Q: A tyrosine sits beside a pair of histidines in this target's last helix. The protein is small ribosomal subunit protein bS20, from candidate phyla bacteria.

Target sequence: MPKSKSVLKRIRQNRKRYLENRSKKRRLRTMMKKLLTTDKREEAQKLLPMVQSIIDKSVQDRIIHKNTAARYKRKLYHHLASLP

Starting nanobody, numbered sequentially: QVQLQESGGGLVQAGGSLRLSCAGSGRIENLLLVAWFRQAPGKEREFVSSILMADGTTVYRDSVKGRFTIARDNAANAVYLQMNSLKPEDTAVYYCAAIGPRNFRLYWGQGTQVTVSS

Predicted starting complex, target first:
Amino acid sequence: MPKSKSVLKRIRQNRKRYLENRSKKRRLRTMMKKLLTTDKREEAQKLLPMVQSIIDKSVQDRIIHKNTAARYKRKLYHHLASLP
Amino acid sequence: QVQLQESGGGLVQAGGSLRLSCAGSGRIENLLLVAWFRQAPGKEREFVSSILMADGTTVYRDSVKGRFTIARDNAANAVYLQMNSLKPEDTAVYYCAAIGPRNFRLYWGQGTQVTVSS
């Protein structure tokens, strides 16, 4: 049986959402890595507000669970504290 | 602006214990994080331990795990570093440091000397 117009639209919308979520996850991982590999306090301090915002948005967009976000934030804060 | 004052340093025999205190000019519970650093003569300052003020999670340098305990006491407005089983290599000036919640600046105390004799 051929698929209905509503089924095909739903398939297209699901594909679009999947690609957007994949891109958001990649951005989160990239920004986390950038901050966590920075050895200079000044650079990490400048990055932290941006990375926090991305983490919070990722929870709002259901890309990550709030528990994951809390774990990521703890990692960032302890990294910043470890820099001289 | 946060002002920090360390206390509790001194001379102790190897195997002994000391408790360092870090007091703030403001309420320490409003800080994001409090940390301890140390610097031995001729060496770079190194991280020792940190505590997140919101949830009490802690991190330790590997060489002090199991010997040192960082803890907060909001009623006393202080963060402590309990140092047990001290070794001569723990000899250093110990600095308290804090990160505020809004600007993420690290504020430093003046330091307190810890000397461990063999």
């Amino acid at each position: 049986m051929p698929k209905s117009k509503s089924v095909l639209k739903r398939i297209r919308q699901n594909r679009k959402r999947y690609l957007e979520n994949r891109s958001k996850k990649r951005r989160l991982r990239t920004m986390m890595k950038k901050l966590l590999t920075t050895d200079k306090r000044e650079e990490a301090q400048k990055l932290l507000p941006m990375v926090q915002s991305i983490i919070d948005k990722s929870v709002q967009d259901r890309i990550i669970h709030k528990n994951t976000a809390a774990r990521y934030k703890r990692k960032l804060y302890h990294h910043l504290a470890s820099l001289p | 602006q946060v002002q920090l004052q360390e206390s509790g340093g001194g001379l102790v025999q190897a195997g002994g214990s000391l408790r360092l205190s870090c007091a703030g000019s403001g309420r320490i519970e409003n800080l994001l994080l409090v940390a301890w650093f140390r610097q031995a003569p001729g060496k770079e300052r190194e991280f020792v331990s940190s505590i997140l003020m919101a949830d009490g999670t802690t991190v330790y340098r590997d060489s002090v795990k199991g010997r040192f305990t960082i803890a907060r006491d909001n009623a006393a407005n202080a963060v402590y570093l309990q140092m047990n089983s001290l070794k001569p290599e723990d000899t250093a000036v110990y600095y308290c440091a804090a990160i505020g919640p809004r600007n993420f600046r690290l504020y430093w105390g003046q330091g307190t000397q810890v000397t461990v004799s063999s």

What evidence is there?

A: Every structure and binding effect here is computed, and none is measured. Each round makes replacements in the parent, the best binder so far. The starting design has no reliable pose, so its contacts are unknown.

Q: Serine 50 to histidine and aspartate 55 to arginine in CDR2, with leucine 106 to methionine in CDR3: gain, loss or wash?

A: A predicted loss. No dependable pose emerges, and the parent stays.

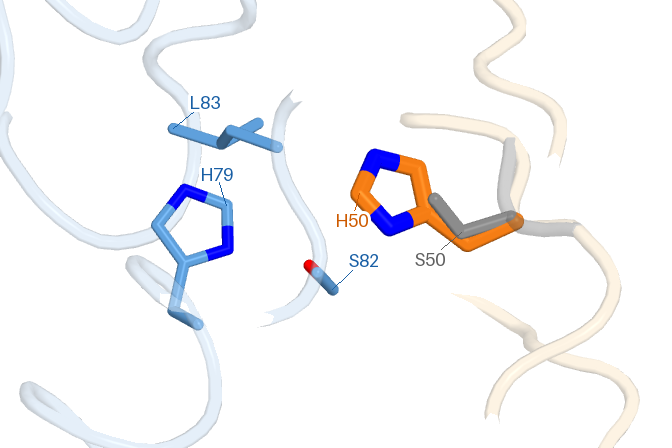
Serine 50 to histidine near target His79, Ser82 and Leu83, with the old side chain gray, the new orange and the target blue. The close-ups each come from a single predicted structure, whose polar contacts are dashed; some don't hold up in repeat predictions, and the text doesn't count them.

Q: Is a variant with just leucine 52 to glycine, in CDR2, a stronger binder?

A: No, it is predicted to be weaker. Removing the side chain leaves the placement uncertain.

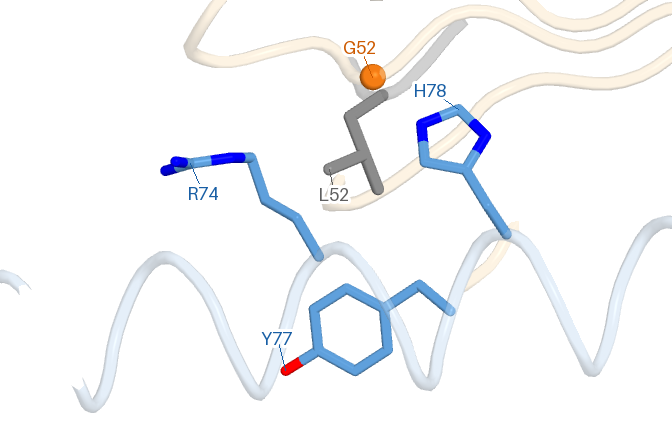
Leucine 52 to glycine near target Arg74, Tyr77 and His78.

Q: Better or worse after leucine 33 to methionine in CDR1, plus serine 50 and leucine 52 to isoleucine?

A: Worse, the prediction says, with no trustworthy contacts to explain why.

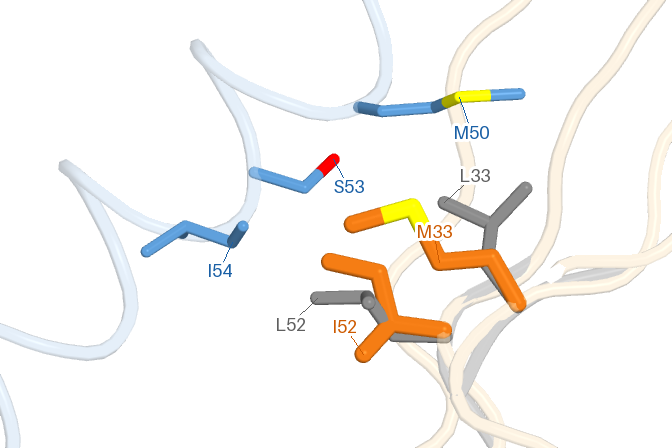
Leucine 33 to methionine and leucine 52 to isoleucine near target Met50, Ser53 and Ile54.

Q: Could leucine 52 to glycine, threonine 57 to leucine and phenylalanine 104 to leucine boost affinity?

A: No, they are expected to reduce it. The binder remains unsettled.

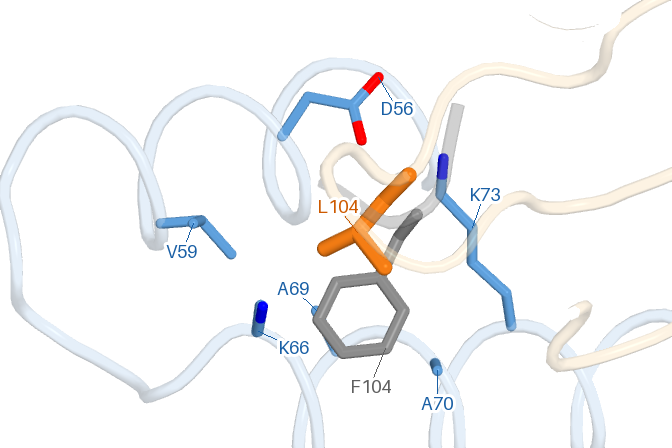
Phenylalanine 104 to leucine near target Lys66, Ala69 and Ala70.

Q: A quick check on leucines 32 and 33 to valine, with serine 50 to tyrosine?

A: A computed loss, again without a credible pose.

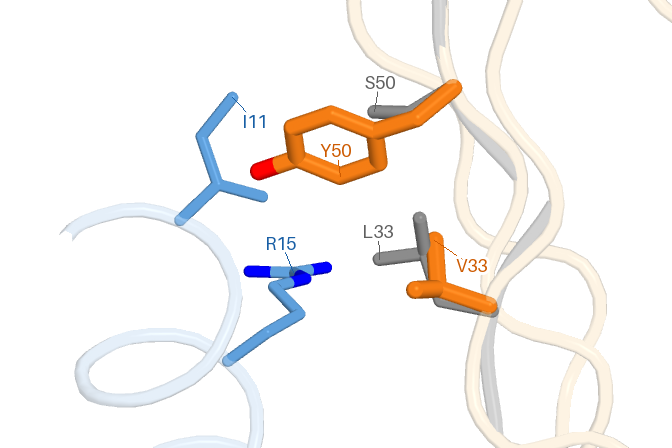
Leucine 33 to valine and serine 50 to tyrosine near target Ile11 and Arg15.

Q: Do leucine 32 to aspartate, phenylalanine 104 to tyrosine and leucine 106 to isoleucine strengthen binding?

A: No, predicted binding weakens. An acid might suit so basic a target, but no firm interface forms.

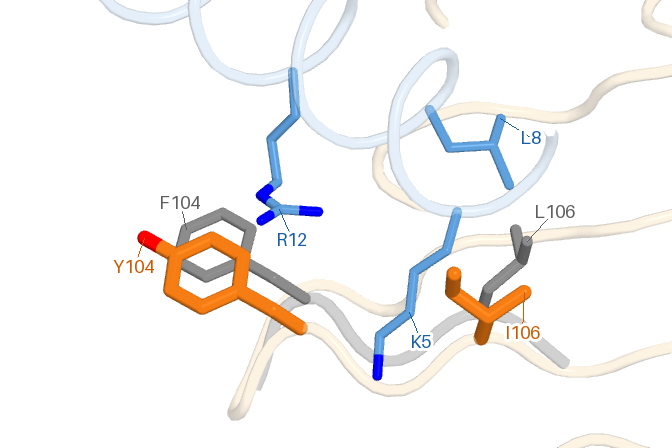
Phenylalanine 104 to tyrosine and leucine 106 to isoleucine near target Lys5, Leu8 and Arg12.

Q: Better or worse with leucine 52 to tyrosine, aspartate 55 to serine and isoleucine 99 to valine?

A: Apparently worse in the model, and the position stays unresolved. The starting design is still the parent.

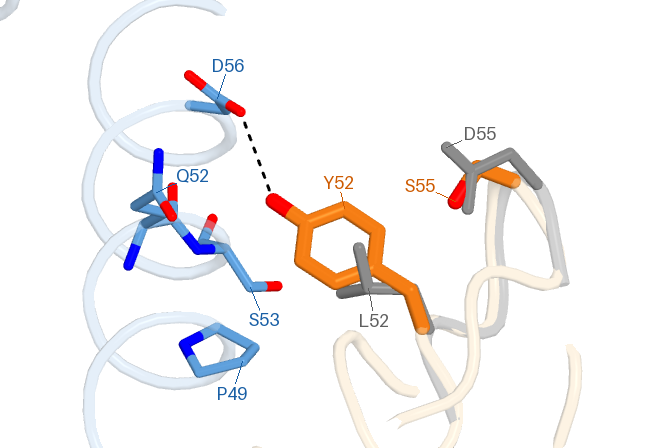
Leucine 52 to tyrosine and aspartate 55 to serine near target Pro49, Gln52 and Ser53.

Q: Could leucine 52 to phenylalanine raise affinity?

A: Yes, predicted affinity rises, and this becomes the parent. A definite pose appears, with binder Phe52 against target Arg74 and Tyr77. The ring plausibly offers a broad surface to both the arginine and the tyrosine.

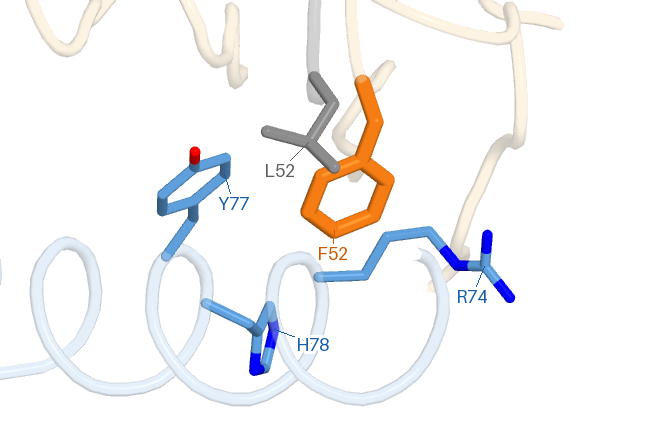
Leucine 52 to phenylalanine near target Arg74, Tyr77 and His78.

Q: Binder Asp55 forms a salt bridge with target Arg74, and binder Leu106 rests on target Ala81. Aspartate 55 to tyrosine with leucine 106 to glutamate: gain, loss or wash?

A: A large predicted loss, and the pose becomes unreliable. Losing a charge pair or putting an acid at a nonpolar contact could be responsible.

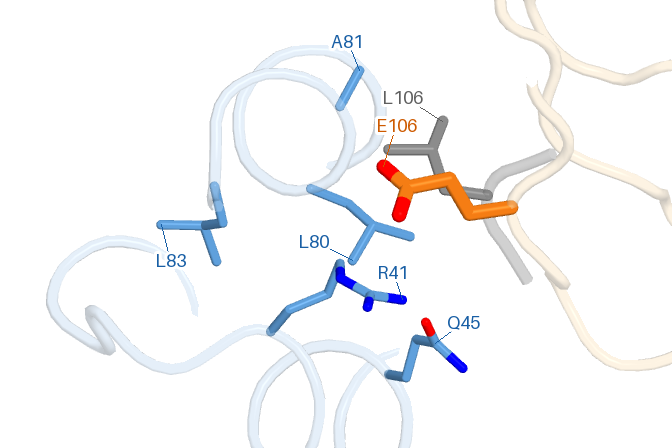
Leucine 106 to glutamate near target Arg41, Leu80 and Ala81.

Q: Binder Phe52 and Thr57 both touch target Arg74, with the ring also meeting Tyr77. Is binding stronger with phenylalanine 52 to tyrosine and threonine 57 to proline?

A: No, it is modelled as much weaker, with no clear pose. Proline may distort CDR2, though the added hydroxyl could also matter.

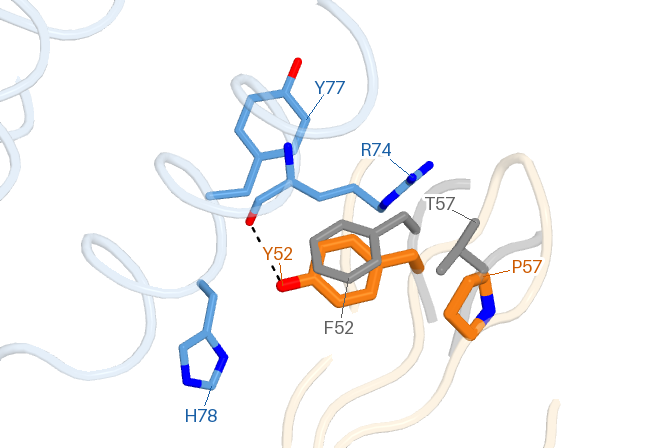
Phenylalanine 52 to tyrosine and threonine 57 to proline near target Arg74, Tyr77 and His78.

Q: Binder Leu33, Asp55 and Leu106 meet target Tyr77, Arg74 and Ala81, respectively. Better or worse after leucine 33 to glycine, aspartate 55 to arginine and leucine 106 to phenylalanine?

A: Far worse, by prediction, and the placement is lost. Glycine removes packing and arginine may repel target Arg74, but neither effect is isolated.

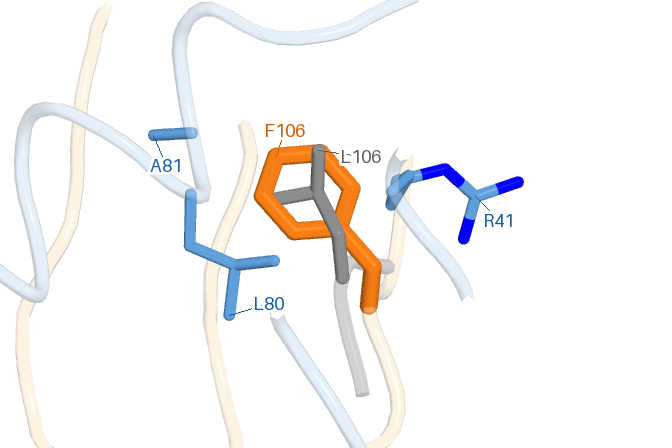
Leucine 106 to phenylalanine near target Arg41, Leu80 and Ala81.

Q: Binder Leu32 lies against target Tyr77, and binder Phe52 against that ring and Arg74. Could leucine 32 to methionine with phenylalanine 52 to leucine help?

A: No, computed binding falls and the pose turns doubtful. That fits this parent relying on its Phe52, although the methionine may contribute.

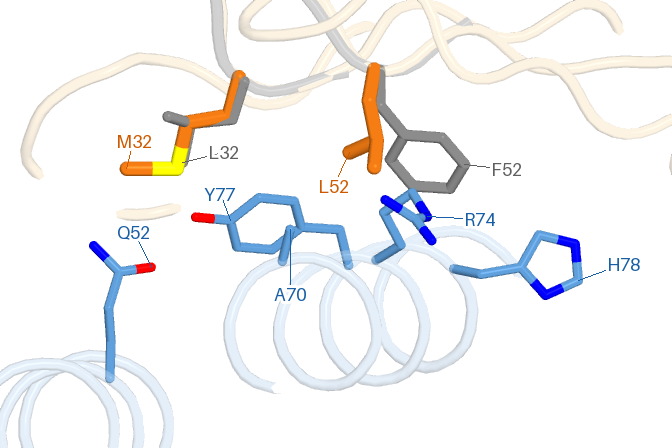
Phenylalanine 52 to leucine and leucine 32 to methionine near target Arg74 and Tyr77.

Q: Binder Leu31 has no consistent contact, while its Thr57 touches target Arg74 and its Leu106 target Ala81. Leucine 31 to phenylalanine, threonine 57 to serine and leucine 106 to glutamine: gain, loss or wash?

A: A large predicted gain, giving a new parent in a shifted pose. Binder Ser57 hydrogen-bonds to target His78 through backbone and side chain. Binder Gln106 lies along target Arg41 and hydrogen-bonds to it and to the backbone of target Leu83. Binder Phe31 finds no steady partner.

Elsewhere, binder Leu33 gains target His78 and Ala81, and framework Phe37 moves from target Ala81 to Ser82. Binder Phe47 leaves target His78, and binder Ile99 leaves target Tyr77. The new hydrogen bonds probably help, but the three replacements share the credit.

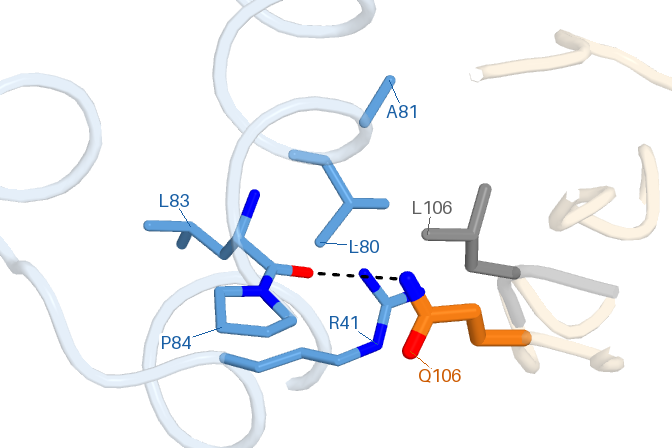
Leucine 106 to glutamine near target Arg41, Leu83 and Pro84.

Q: Binder Leu33 now touches target Tyr77, His78 and Ala81, and binder Phe52 still covers target Arg74 and Tyr77. Is the variant with leucine 33 to valine and phenylalanine 52 to leucine stronger?

A: Yes, it is predicted to be stronger and becomes the parent. Binder Val33 keeps only target Ala81, binder Leu52 keeps both partners, and binder Phe104 loses target Leu80. Reduced contact does not explain a gain, though smaller side chains may fit the shifted pose more easily. The ring at 52 seems unnecessary in this setting.

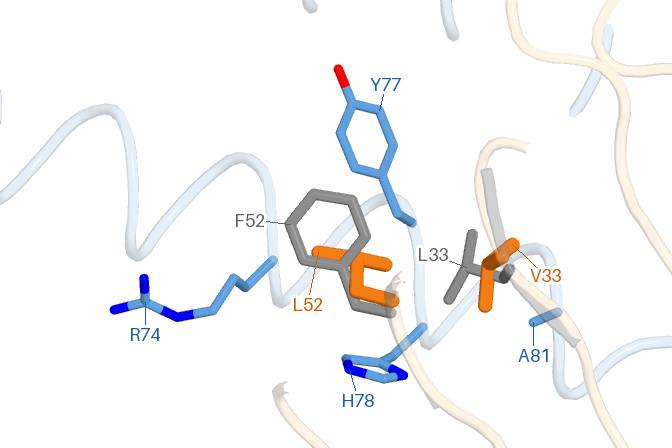
Phenylalanine 52 to leucine and leucine 33 to valine near target Arg74, Tyr77 and Ala81.

Q: Binder Val33 sits on target Ala81. Binder Phe104 contacts target Leu48 and Pro49, with a backbone hydrogen bond to target Arg41. Better or worse after valine 33 to lysine and phenylalanine 104 to tyrosine?

A: Much worse in the prediction, with no secure pose. Both add polarity at nonpolar contacts, so either could be costly.

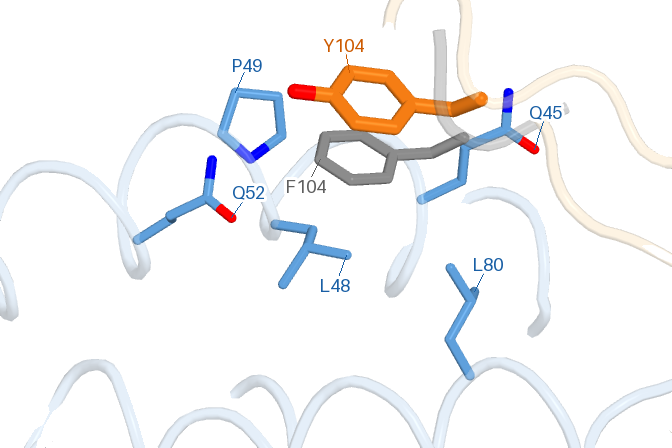
Phenylalanine 104 to tyrosine near target Leu48, Pro49 and Leu80.

Q: Binder Leu32 leans on target Tyr77, and binder Ser57 hydrogen-bonds to target His78. Could leucine 32 to phenylalanine with serine 57 to glycine boost binding?

A: No, modelled binding drops sharply. Binder Phe32 keeps target Tyr77, which binder Phe104 now reaches too, but binder Gly57 only grazes target His78. Binder Gln106 also loses its bond to target Leu83. The missing hydrogen bonds are a likely cause, though the larger ring may play a part.

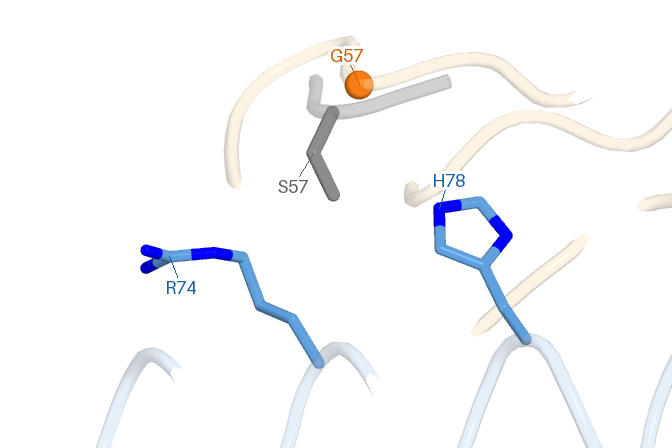
Serine 57 to glycine near target Arg74 and His78.

Q: Binder Asp55 pairs with target Arg74. A quick check on aspartate 55 to valine?

A: A predicted wash, so the parent stays. Valine only brushes the arginine, suggesting that the salt bridge adds little here, perhaps because water competes for both charges. That cautions against blaming its removal for earlier losses.

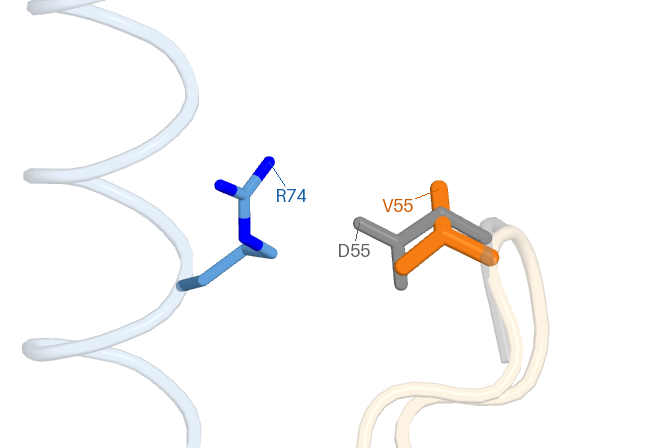
Aspartate 55 to valine near target Arg74.

Q: Binder Ser50 and Ser57 both hydrogen-bond to target His78. Do serine 50 to alanine and serine 57 to tyrosine make a stronger binder?

A: No, a far weaker one is predicted. The binder relocates, with its Tyr57 against target Arg15 and its Ala50 just reaching target Ile11. Removing one hydroxyl and enlarging the other side chain probably spoils the fit around the histidine.

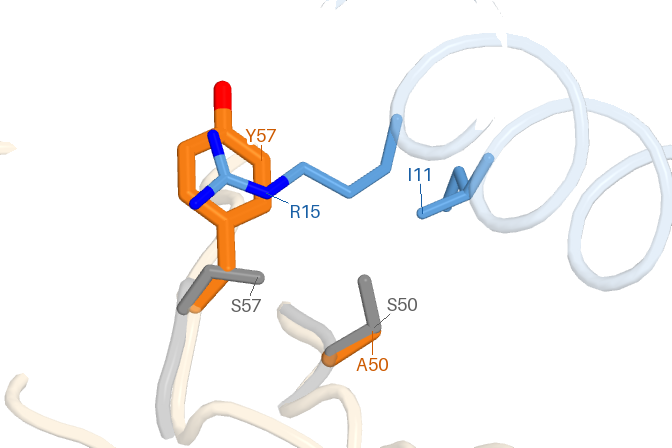
Serine 57 to tyrosine and serine 50 to alanine near target Ile11 and Arg15.

Q: Binder Asn103, in CDR3, hardly touches target Gln45. Better or worse after asparagine 103 to lysine?

A: Neither, predicted binding is similar, and the parent stays. Binder Lys103 makes a backbone hydrogen bond to target Gln45, and binder Phe104 regains target Leu80, without evident benefit.

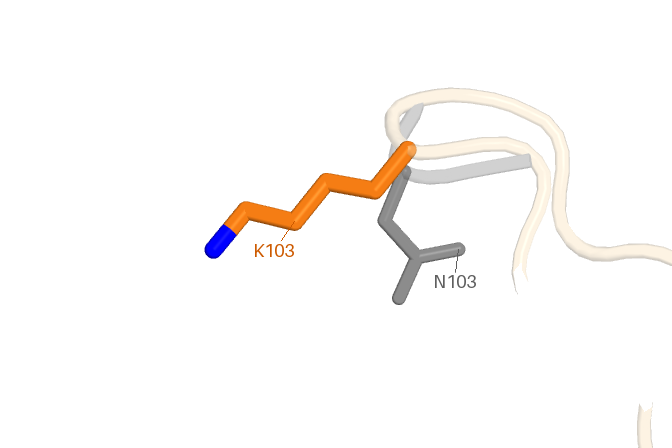
Asparagine 103 to lysine, with no target residue close enough to draw.

Q: Which design is best overall?

A: The one carrying leucine 31 to phenylalanine, leucine 33 to valine, threonine 57 to serine and leucine 106 to glutamine, with position 52 back to leucine. It has a confidently modelled interface and far better predicted binding than the start.

Final sequence: QVQLQESGGGLVQAGGSLRLSCAGSGRIENFLVVAWFRQAPGKEREFVSSILMADGSTVYRDSVKGRFTIARDNAANAVYLQMNSLKPEDTAVYYCAAIGPRNFRQYWGQGTQVTVSS

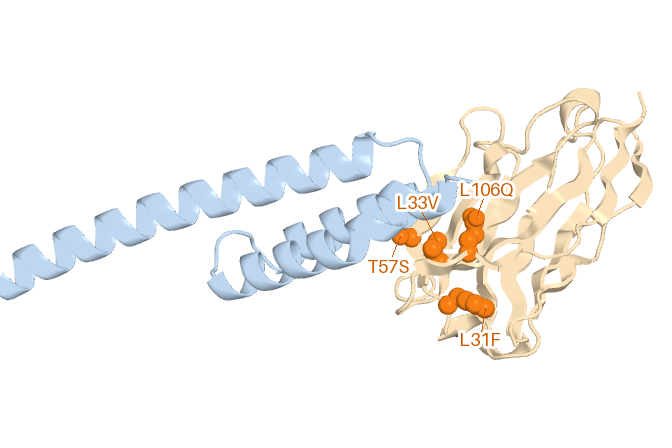
The final complex, with the target pale blue, the binder pale orange and side chains differing from the start as orange spheres.

Q: What does this target want from a binder?

A: The predictions favor small hydrogen-bonding side chains around target His78, namely binder Ser50 and Ser57, with Val59 alongside. They also favor a neutral polar Gln106 bridging target Arg41 and the Leu83 backbone.

Nonpolar packing supplies much of the rest. Binder Leu32 and Leu52 meet target Tyr77, binder Val33 and Ile99 meet target Ala81, and binder Phe104 meets target Leu48 and Pro49. Framework Phe37, Phe47 and Trp108 cover the target's end, from Ala81 to Pro84.

Binder positions 55 and 103 each tolerate a replacement. The predictions discourage glycine, proline or bulk at binder position 57, and added charge or polarity at 33 and 104, though those warnings all come from combined replacements.